Antibody variants against a Lactobacillales 3'-5' exonuclease

A protein surface that mixes nonpolar and charged side chains makes two demands of an antibody. Hydrophobic groups must be covered closely enough to exclude water, while any charge buried with them needs a new partner. The site examined here, on a 3'-5' exonuclease from Lactobacillales, posed this problem to an antibody Fv.

The target sequence, possibly one domain of the enzyme, was: MKNKELIYWVDLTGPAVFDEIVRLTIMDINNNVLFNHTFNTKLVDWWYSDLNGIKPEETYNEQQFENYKNKIQTIFNHASKLITFNASTFFLEKQGINLINKQIIDLADPFRVAGDENDTIDNLCTYYGYKLPDNIYSRTGINYAKAINYCWHKMGSNRKA

The starting heavy chain (HC) and light chain (LC) variable domains were: VH: QVQLVQSGAEVKKPGASVKVSCKASGYTFTDQAMHWVRQAPGQGLEWMGYILPFNGDTKYHQNFKDRVTMTRDTSISTAYMELSRLRSDDTAVYYCARINGKSGGQYAMDYWGQGTTVTVSS VL: DIVMSQSPSSLSASVGDRVTITCKSSQSLRVSLVRVYLLAWYQQKPGKSPKLLIYWASKLASGVPDRFSGSGSGTDFTLTISSLQPEDFATYYCQQVLLWVTFGQGTKLEIK

A model of the two together, with the target as the first chain:
């Protein structure tokens, strides 16, 4: 049995219970991309369109999350540890993904413990010296997943010191 | 001018089903989630679930998952909540309420139906 | 589920009094991307539907008198009525919509 560690990044239509995942990227710790898709959601307009760089019309020809559910589940089934940033498992579980017995490592947690309201991927990247594209509309799920992986490795090196 | 108008009061026996309607006007019905909330006499508000009217997708609170069905008819801008296998403790006022989740929306129940009293007694 | 705890469960007050009701959530209600707290307050009078008073913890809903205000952050929120009027005697509920939907148990405000 493989004991894999995976990185994932989630973009949402908004923060509320009725919002949905609009983009999901999954990769291993060696930066091999295992899943990278934007989804046709069940919402025709949403709050986060100007914040995540994804416009509703860009998703019209994409498949729905449900069409990928089994593939996503199979990818996660081979991992015991999942590393992410500000991505509650709530939306994955609401949309039918089983994450029972997975260790979830959210790299935003240190900001929450410190009470630091600047808990953004940009601030994490600045701290560890990783550069994301400046234009939010140029950023991809792969950009974010690589950023998370880079920062995770830096955090691991610091713990060894 | 947003209005949510619900169907009238119902008296039911234990074991029966009830279907409450909620007709929306004054906004685009398919753009907003429709939620159902109930309130037993003298008690607080209890969330039951939602429907996305655009495609009919639903999520139910675990307490109701086996007994509730939410549907809609977009041609008449109407949402429905059906609760089956009624018990005396299902006696309550049942509300529909929308949540505005669009860009600039309140992300709160800004409009409520007038409520539908359902009484379950032998 | 996020548990929403209101305090007090009931109180008596006179017209003109300043009233404060608190709501605590079991988890932060912060939305980091837009830096808001998704906490709403509702007023319900006997026999009537709830009415939205406050959204995003501190924003006044349309048509709500400015004697109502909301404040707070993280897990701790307050609703304040600066000078109580006869029409303000009602039950008040807080609500979150981040992890499912949860209401507080309610606070009944009565005439002293």
């Amino acid at each position: 049995m493989k004991n894999k560690e995976l990185i994932y990044w989630v973009d949402l239509t908004g923060p509320a219970v009725f919002d949905e995942i609009v983009r999901l990227t999954i990769m291993d710790i060696n930066n091999n991309v295992l899943f990278n898709h934007t989804f046709n959601t069940k919402l025709v307009d949403w709050w986060y369109s100007d914040l995540n760089g994804i416009k509703p019309e860009e998703t019209y020809n994409e498949q729905q999350f449900e069409n990928y559910k089994n593939k996503i589940q199979t990818i996660f089934n081979h991992a015991s540890k999942l590393i992410t940033f500000n991505a509650s498992t709530f939306f994955l579980e609401k949309q039918g993904i089983n994450l029972i017995n997975k260790q979830i490592i959210d790299l935003a947690d240190p900001f929450r413990v410190a009470g630091d309201e600047n808990d953004t991927i940009d601030n994490l990247c600045t701290y560890y010296g990783y550069k994301l594209p400046d234009n939010i509309y140029s950023r991809t799920g792969i950009n974010y997943a690589k950023a998370i992986n880079y920062c995770w490795h830096k955090m691991g090196s610091n713990r060894k010191a | 001018q947003v209005q949510l108008v619900q169907s009238g009061a119902e008296v039911k026996k234990p074991g029966a089903s009830v279907k409450v309607s909620c007709k929306a006007s004054g906004y685009t019905f398919t753009d907003q989630a429709m939620h159902w909330v109930r309130q037993a006499p003298g008690q607080g508000l209890e969330w039951m679930g939602y429907i996305l009217p655009f495609n009919g997708d639903t999520k139910y609170h675990q307490n109701f998952k086996d007994r509730v069905t939410m549907t809609r008819d977009t041609s008449i801008s109407t949402a429905y909540m059906e609760l089956s296998r009624l018990r005396s403790d299902d006696t309550a006022v049942y509300y529909c309420a929308r949540i505005n989740g669009k860009s600039g929306g309140q992300y709160a129940m800004d409009y409520w139906g007038q409520g539908t009293t359902v009484t379950v007694s032998s | 589920d996020i548990v929403m705890s209101q305090s007090p469960s009931s109180l008596s007050a006179s017209v003109g009094d300043r009233v404060t009701i608190t709501c605590k959530s079991s988890q932060s209600l912060r939305v980091s991307l837009v830096r808001v707290y998704l906490l709403a307050w509702y007023q319900q009078k006997p026999g009537k539907s709830p009415k939205l008073l406050i959204y995003w913890a501190s924003k006044l809903a349309s048509g709500v008198p400015d004697r109502f205000s909301g404040s707070g952050s993280g897990t701790d929120f307050t609703l304040t009525i600066s000078s109580l009027q006869p029409e303000d005697f009602a039950t008040y509920y807080c609500q979150q919509v981040l992890l499912w939907v949860t209401f507080g148990q309610g606070t009944k405000l009565e005439i002293k």

All structures and effects on binding were computed, not measured. Numbering is sequential along each chain and follows no antibody scheme, and residues without an HC or LC label belong to the target. Each mutant was compared with the parent sequence, the best design up to that point.

The mutant HC Y50F + LC V34M + LC L99N was expected to enhance affinity and became the parent sequence. In CDR-H2, HC Phe50 still lay against Val17 and Phe18, without the tyrosine's hydrogen bond to the Val17 backbone. In CDR-L1, the longer LC Met34 reached Pro15 and Tyr48 as well as Trp47, while LC Asn99 in CDR-L3 kept the contact with Phe90. Broader nonpolar coverage may have helped, but no substitution could be credited alone.

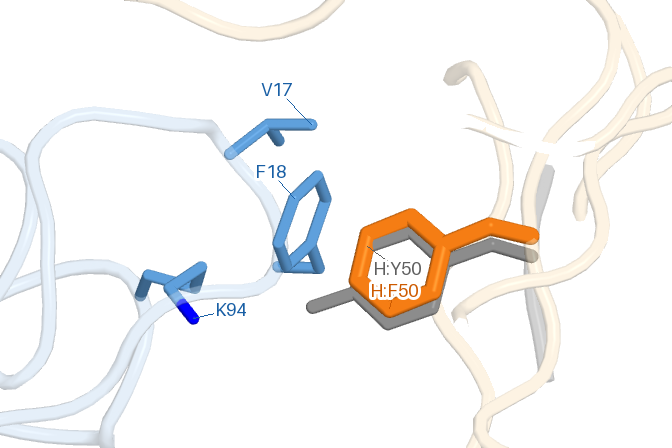
HC Y50F, with the old side chain in gray, the new one in orange and target Val17, Phe18 and Lys94 in blue. Only one of the repeated predictions is pictured each time, with dashes for its possible hydrogen bonds; only those that persist from model to model count as bonds in the text.

HC A33S, in CDR-H1, was also expected to enhance affinity and was carried forward. Serine rested on Phe18 as alanine had, and the only new feature was a like-charge approach of HC Asp57 to Glu20. These contacts did not explain the gain.

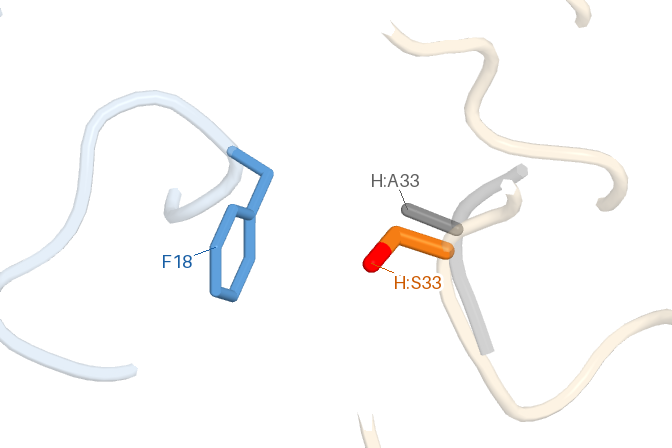
HC A33S beside target Phe18.

For HC Y107F, in CDR-H3, a large reduction in affinity was expected. The tyrosine had fitted against Pro15, Ala16, Phe18 and Trp47 and hydrogen-bonded to Asp19, whereas the mutant could not be placed reliably on the target. Since phenylalanine lacks only the hydroxyl, that group probably helped anchor the ring.

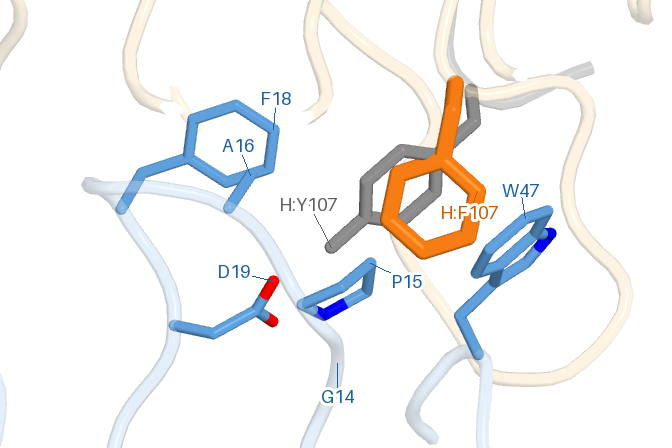
HC Y107F laid onto the parent's pose, near target Pro15, Phe18, Asp19 and Trp47.

HC G105A + LC S28R + LC L98N was expected to reduce affinity greatly. In the parent sequence, the HC Gly105 backbone in CDR-H3 hydrogen-bonded to Trp47, LC Ser28 grazed Glu117 and LC Leu98 covered Pro15. No dependable complex emerged, and the possible costs of a restricted backbone, added bulk and lost nonpolar contact could not be separated.

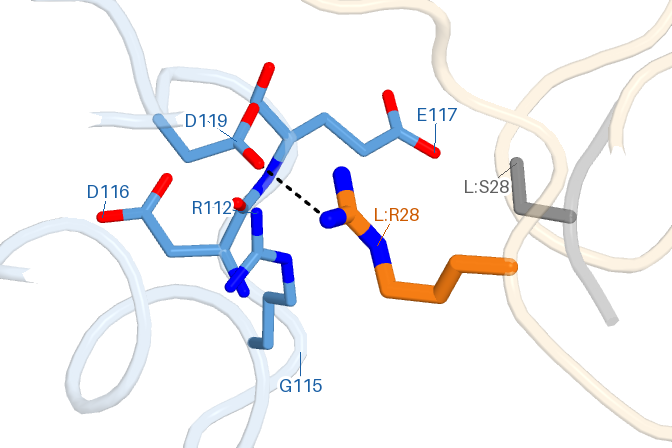
LC S28R near target Arg112, Glu117 and Asp119.

HC Y107W was expected to reduce affinity sharply, and its binding mode was uncertain. Tryptophan offers more aromatic surface but cannot reproduce the hydroxyl directed at Asp19. Together with the phenylalanine result, this suggested that an aromatic ring alone was insufficient.

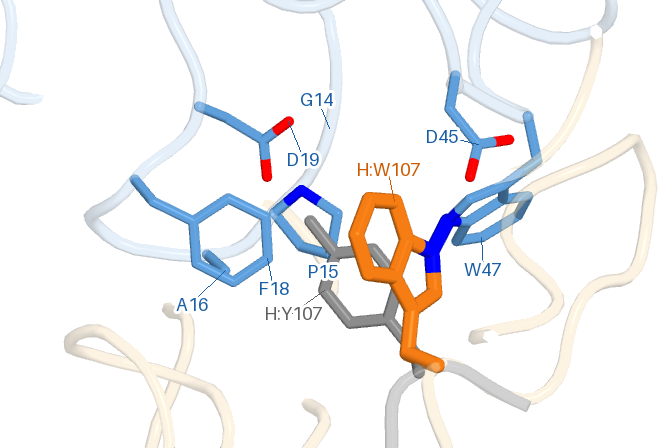
HC Y107W among target Pro15, Phe18, Asp19 and Trp47.

With LC V97L, in CDR-L3, affinity was expected to fall steeply. Valine had only skimmed Ala16, Val17 and Phe18, yet leucine left the complex poorly defined. The backbone here had hydrogen-bonded to that of Val17 in the starting design, so a longer side chain may have hindered a close approach.

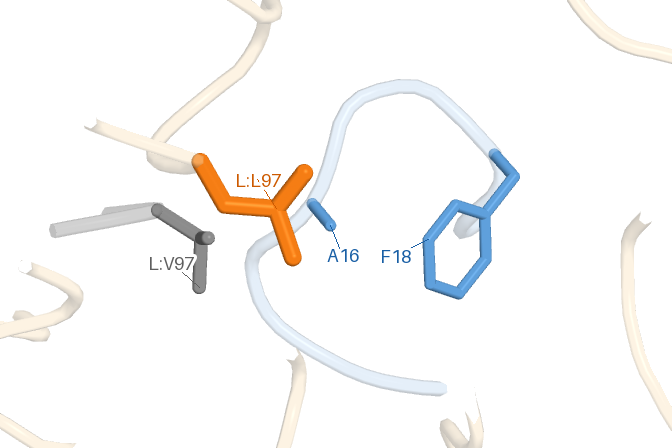
LC V97L beside target Ala16 and Phe18.

The CDR-H2 substitution HC D57Y was expected to reduce affinity greatly. It removed the like-charge pairing with Glu20, but tyrosine made only glancing contact with Lys94, and HC Lys102 lost its packing against Asp45. These modest changes did not fully account for so large an effect.

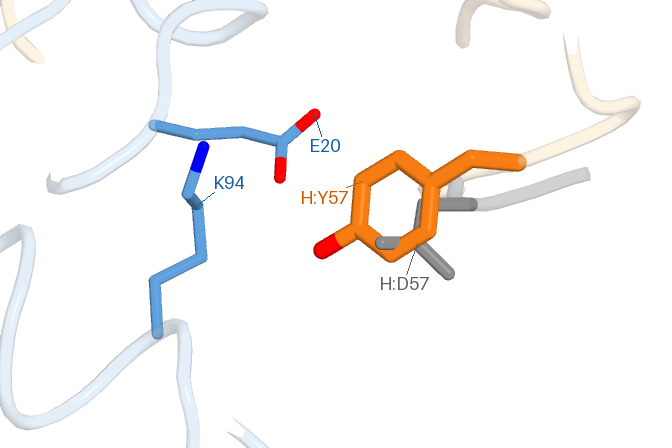
HC D57Y with target Glu20 and Lys94.

A large reduction in affinity was expected from LC R30A, in CDR-L1. Arginine had held Glu117 through a salt bridge and a hydrogen bond to its backbone. A methyl side chain can supply neither, which may be why no convincing complex was obtained.

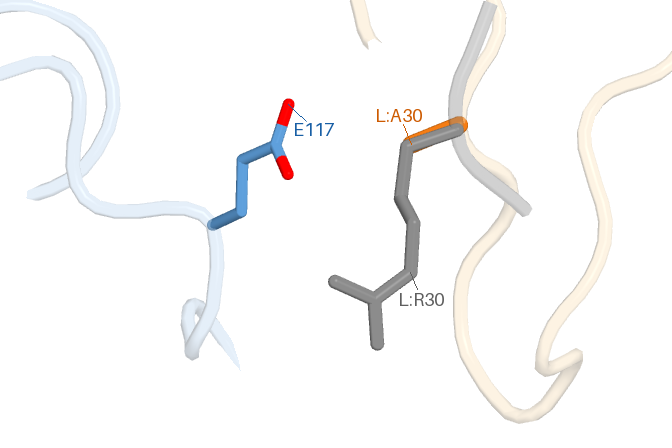
LC R30A laid onto the parent's pose, beside target Glu117.

LC V31P was expected to reduce affinity severely. Valine had nestled against Pro15 and Tyr48, while the mutant had no well-defined placement. Proline restricts the backbone and removes its amide hydrogen, so it may have distorted CDR-L1.

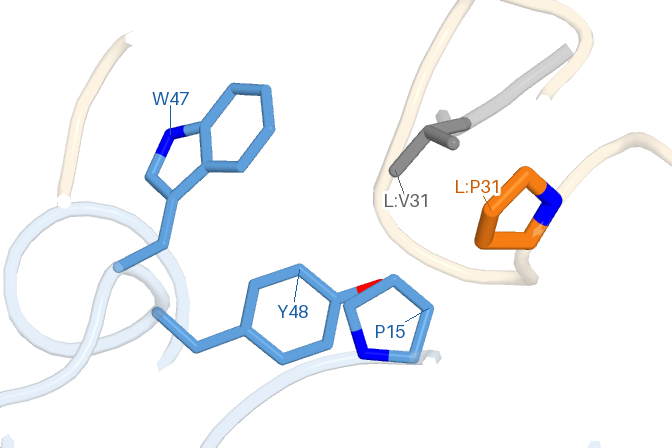
LC V31P near target Pro15, Trp47 and Tyr48.

In the same loop, LC L33S was expected to reduce affinity. Leucine's packing against Tyr48, Leu51 and Asn52 gave way to a hydrogen bond from the serine backbone to Asp119, and LC Met34 lost touch with Tyr48. New contacts elsewhere, including a salt bridge from LC Arg35 to Glu117, apparently did not repay the lost hydrophobic burial.

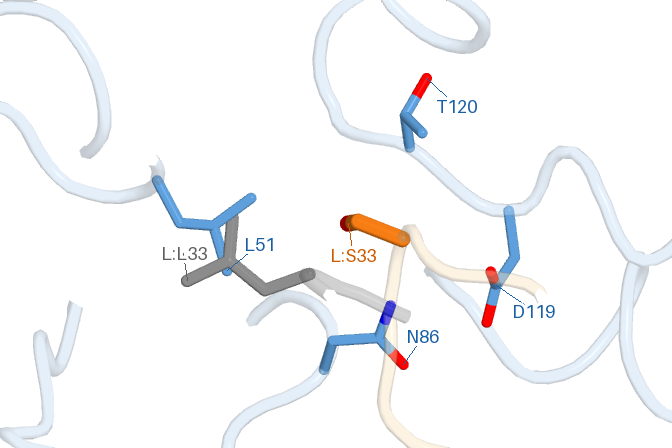
LC L33S, with the parent laid onto the new pose, near target Leu51, Asn86 and Asp119.

HC F50Y, a return to the starting residue, was expected to enhance affinity and entered the parent sequence. The ring stayed on Val17 and Phe18, although its original hydrogen bond did not reappear. Elsewhere, LC Arg30 and LC Ser32 gained contacts with Asp119, HC Asp57 no longer approached Glu20, and HC Phe54 left Lys42. The benefit may therefore have been indirect, and the first mutant had probably owed its gain to one or both LC substitutions.

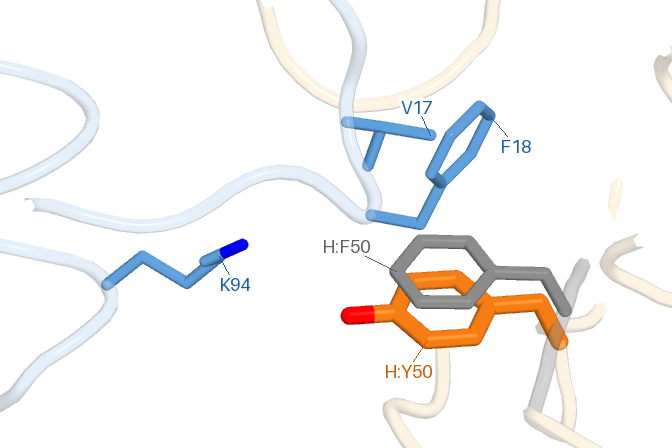
HC F50Y with target Val17, Phe18 and Lys94.

HC Y50Q was expected to reduce affinity greatly, and no reliable bound arrangement was found. Flexible, polar glutamine presumably could not replace the flat ring that had covered Val17 and Phe18.

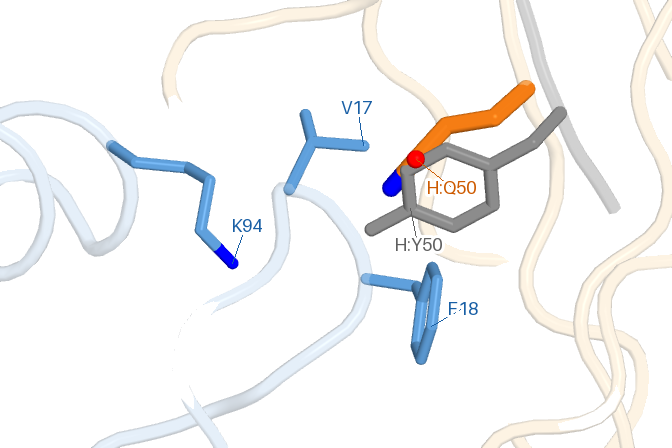
HC Y50Q near target Val17, Phe18 and Lys94.

Enhanced affinity was expected for HC G101R, in CDR-H3, and the substitution was retained. Glycine had scarcely reached Phe18 and Trp47. Arginine lay along Phe18, formed a salt bridge with Asp45 and hydrogen-bonded to the Asp45 backbone, while its own backbone and HC Tyr107 gained hydrogen bonds to Trp47. Its aliphatic stem and charged tip appeared well matched to an aromatic patch with an acidic edge.

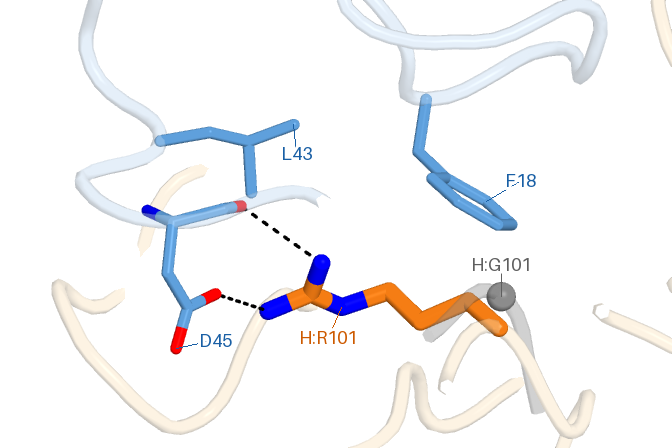
HC G101R beside target Phe18, Leu43 and Asp45.

The combination HC S33D + HC N55T + LC V97Q was expected to reduce affinity sharply. Previously, HC Ser33 had touched Phe18, HC Asn55 had hydrogen-bonded to the Lys42 backbone, and LC Val97 had paired with Val17 backbone to backbone. The mutant's placement was too uncertain to show which change mattered.

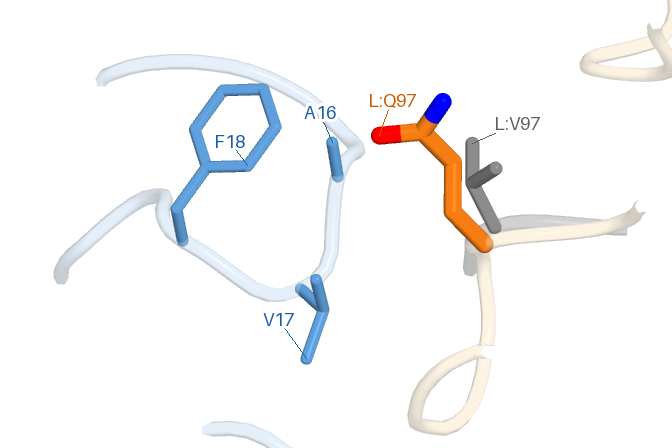
LC V97Q near target Ala16, Val17 and Phe18.

For HC Y50A, the expected loss of affinity was large. Truncation removed the ring that met Val17 and Phe18 and left no credible complex, supporting the inference that this position needed an aromatic side chain.

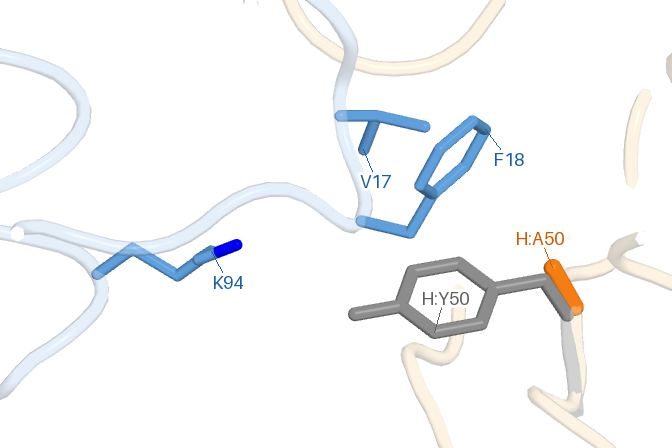
HC Y50A laid onto the parent's pose, with target Val17, Phe18 and Lys94.

HC Y50R + HC F54Y + LC R30K was expected to reduce affinity greatly. HC Tyr54 kept the contact with Val44, but HC Arg50 gave up Val17 and Phe18, and LC Lys30 gave up Glu117 and Asp119, neither finding a stable partner. The antibody shifted, and HC Ser33 and HC Leu52 also lost Phe18. Removal of the HC Tyr50 ring was a plausible cause, though not one this mutant isolated.

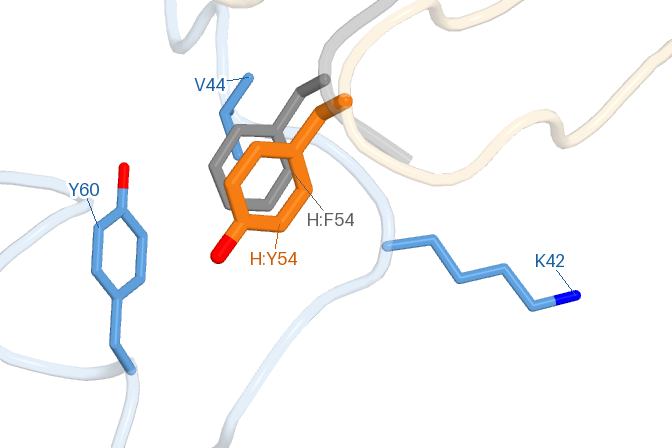
HC F54Y, with the parent laid onto the new pose, near target Lys42, Val44 and Tyr60.

On its own, HC S33D was expected to reduce affinity strongly. Aspartate still touched Phe18, but HC Leu52 no longer did. As alanine and serine were both accommodated, the likely penalty was the desolvation of a larger, charged group against the ring. This substitution could have been enough to impair the earlier triple mutant containing it.

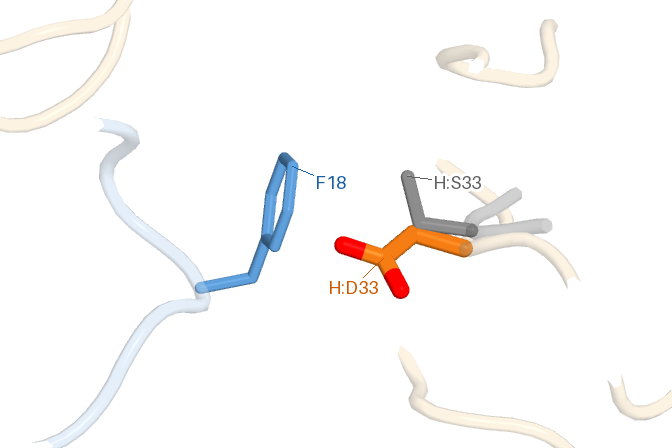
HC S33D beside target Phe18.

The best design overall carried HC A33S + HC G101R + LC V34M + LC L99N, and its predicted affinity was far above that of the start.

Its sequences were: VH: QVQLVQSGAEVKKPGASVKVSCKASGYTFTDQSMHWVRQAPGQGLEWMGYILPFNGDTKYHQNFKDRVTMTRDTSISTAYMELSRLRSDDTAVYYCARINRKSGGQYAMDYWGQGTTVTVSS VL: DIVMSQSPSSLSASVGDRVTITCKSSQSLRVSLMRVYLLAWYQQKPGKSPKLLIYWASKLASGVPDRFSGSGSGTDFTLTISSLQPEDFATYYCQQVLNWVTFGQGTKLEIK

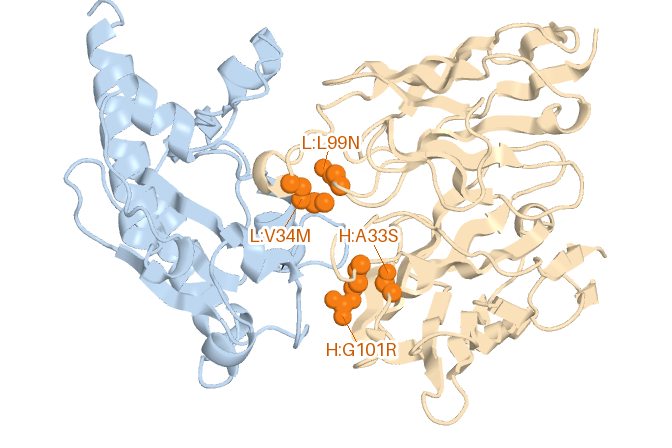
The final complex, with the target in pale blue, the binder in pale orange and side chains that differ from the start as orange spheres.

The predictions favored a binder that covered the nonpolar stretch from Pro15 to Phe18, together with Trp47 and Tyr48, and met the flanking acidic residues with arginine. At the center, they preferred HC Tyr50 against Val17 and Phe18, HC Tyr107 with its hydroxyl intact, and a small neutral residue at HC position 33, where serine did best. Hydrophobic LC Val31 and LC Leu33 extended the cover toward Tyr48 and Leu51, joined by LC Met34, which was never tested apart from LC Asn99. At the edges, HC Arg101 paired with Asp45, LC Arg30 with Glu117 and Asp119, and HC Asp57, in the final model, with Lys42.

The predictions disfavored losing either central tyrosine ring, placing a carboxylate against Phe18, trimming LC Arg30 or LC Leu33, introducing proline at LC position 31, and enlarging LC Val97 or HC Asp57. Those two enlargements also suggested that a residue with few modelled contacts was not necessarily free to change.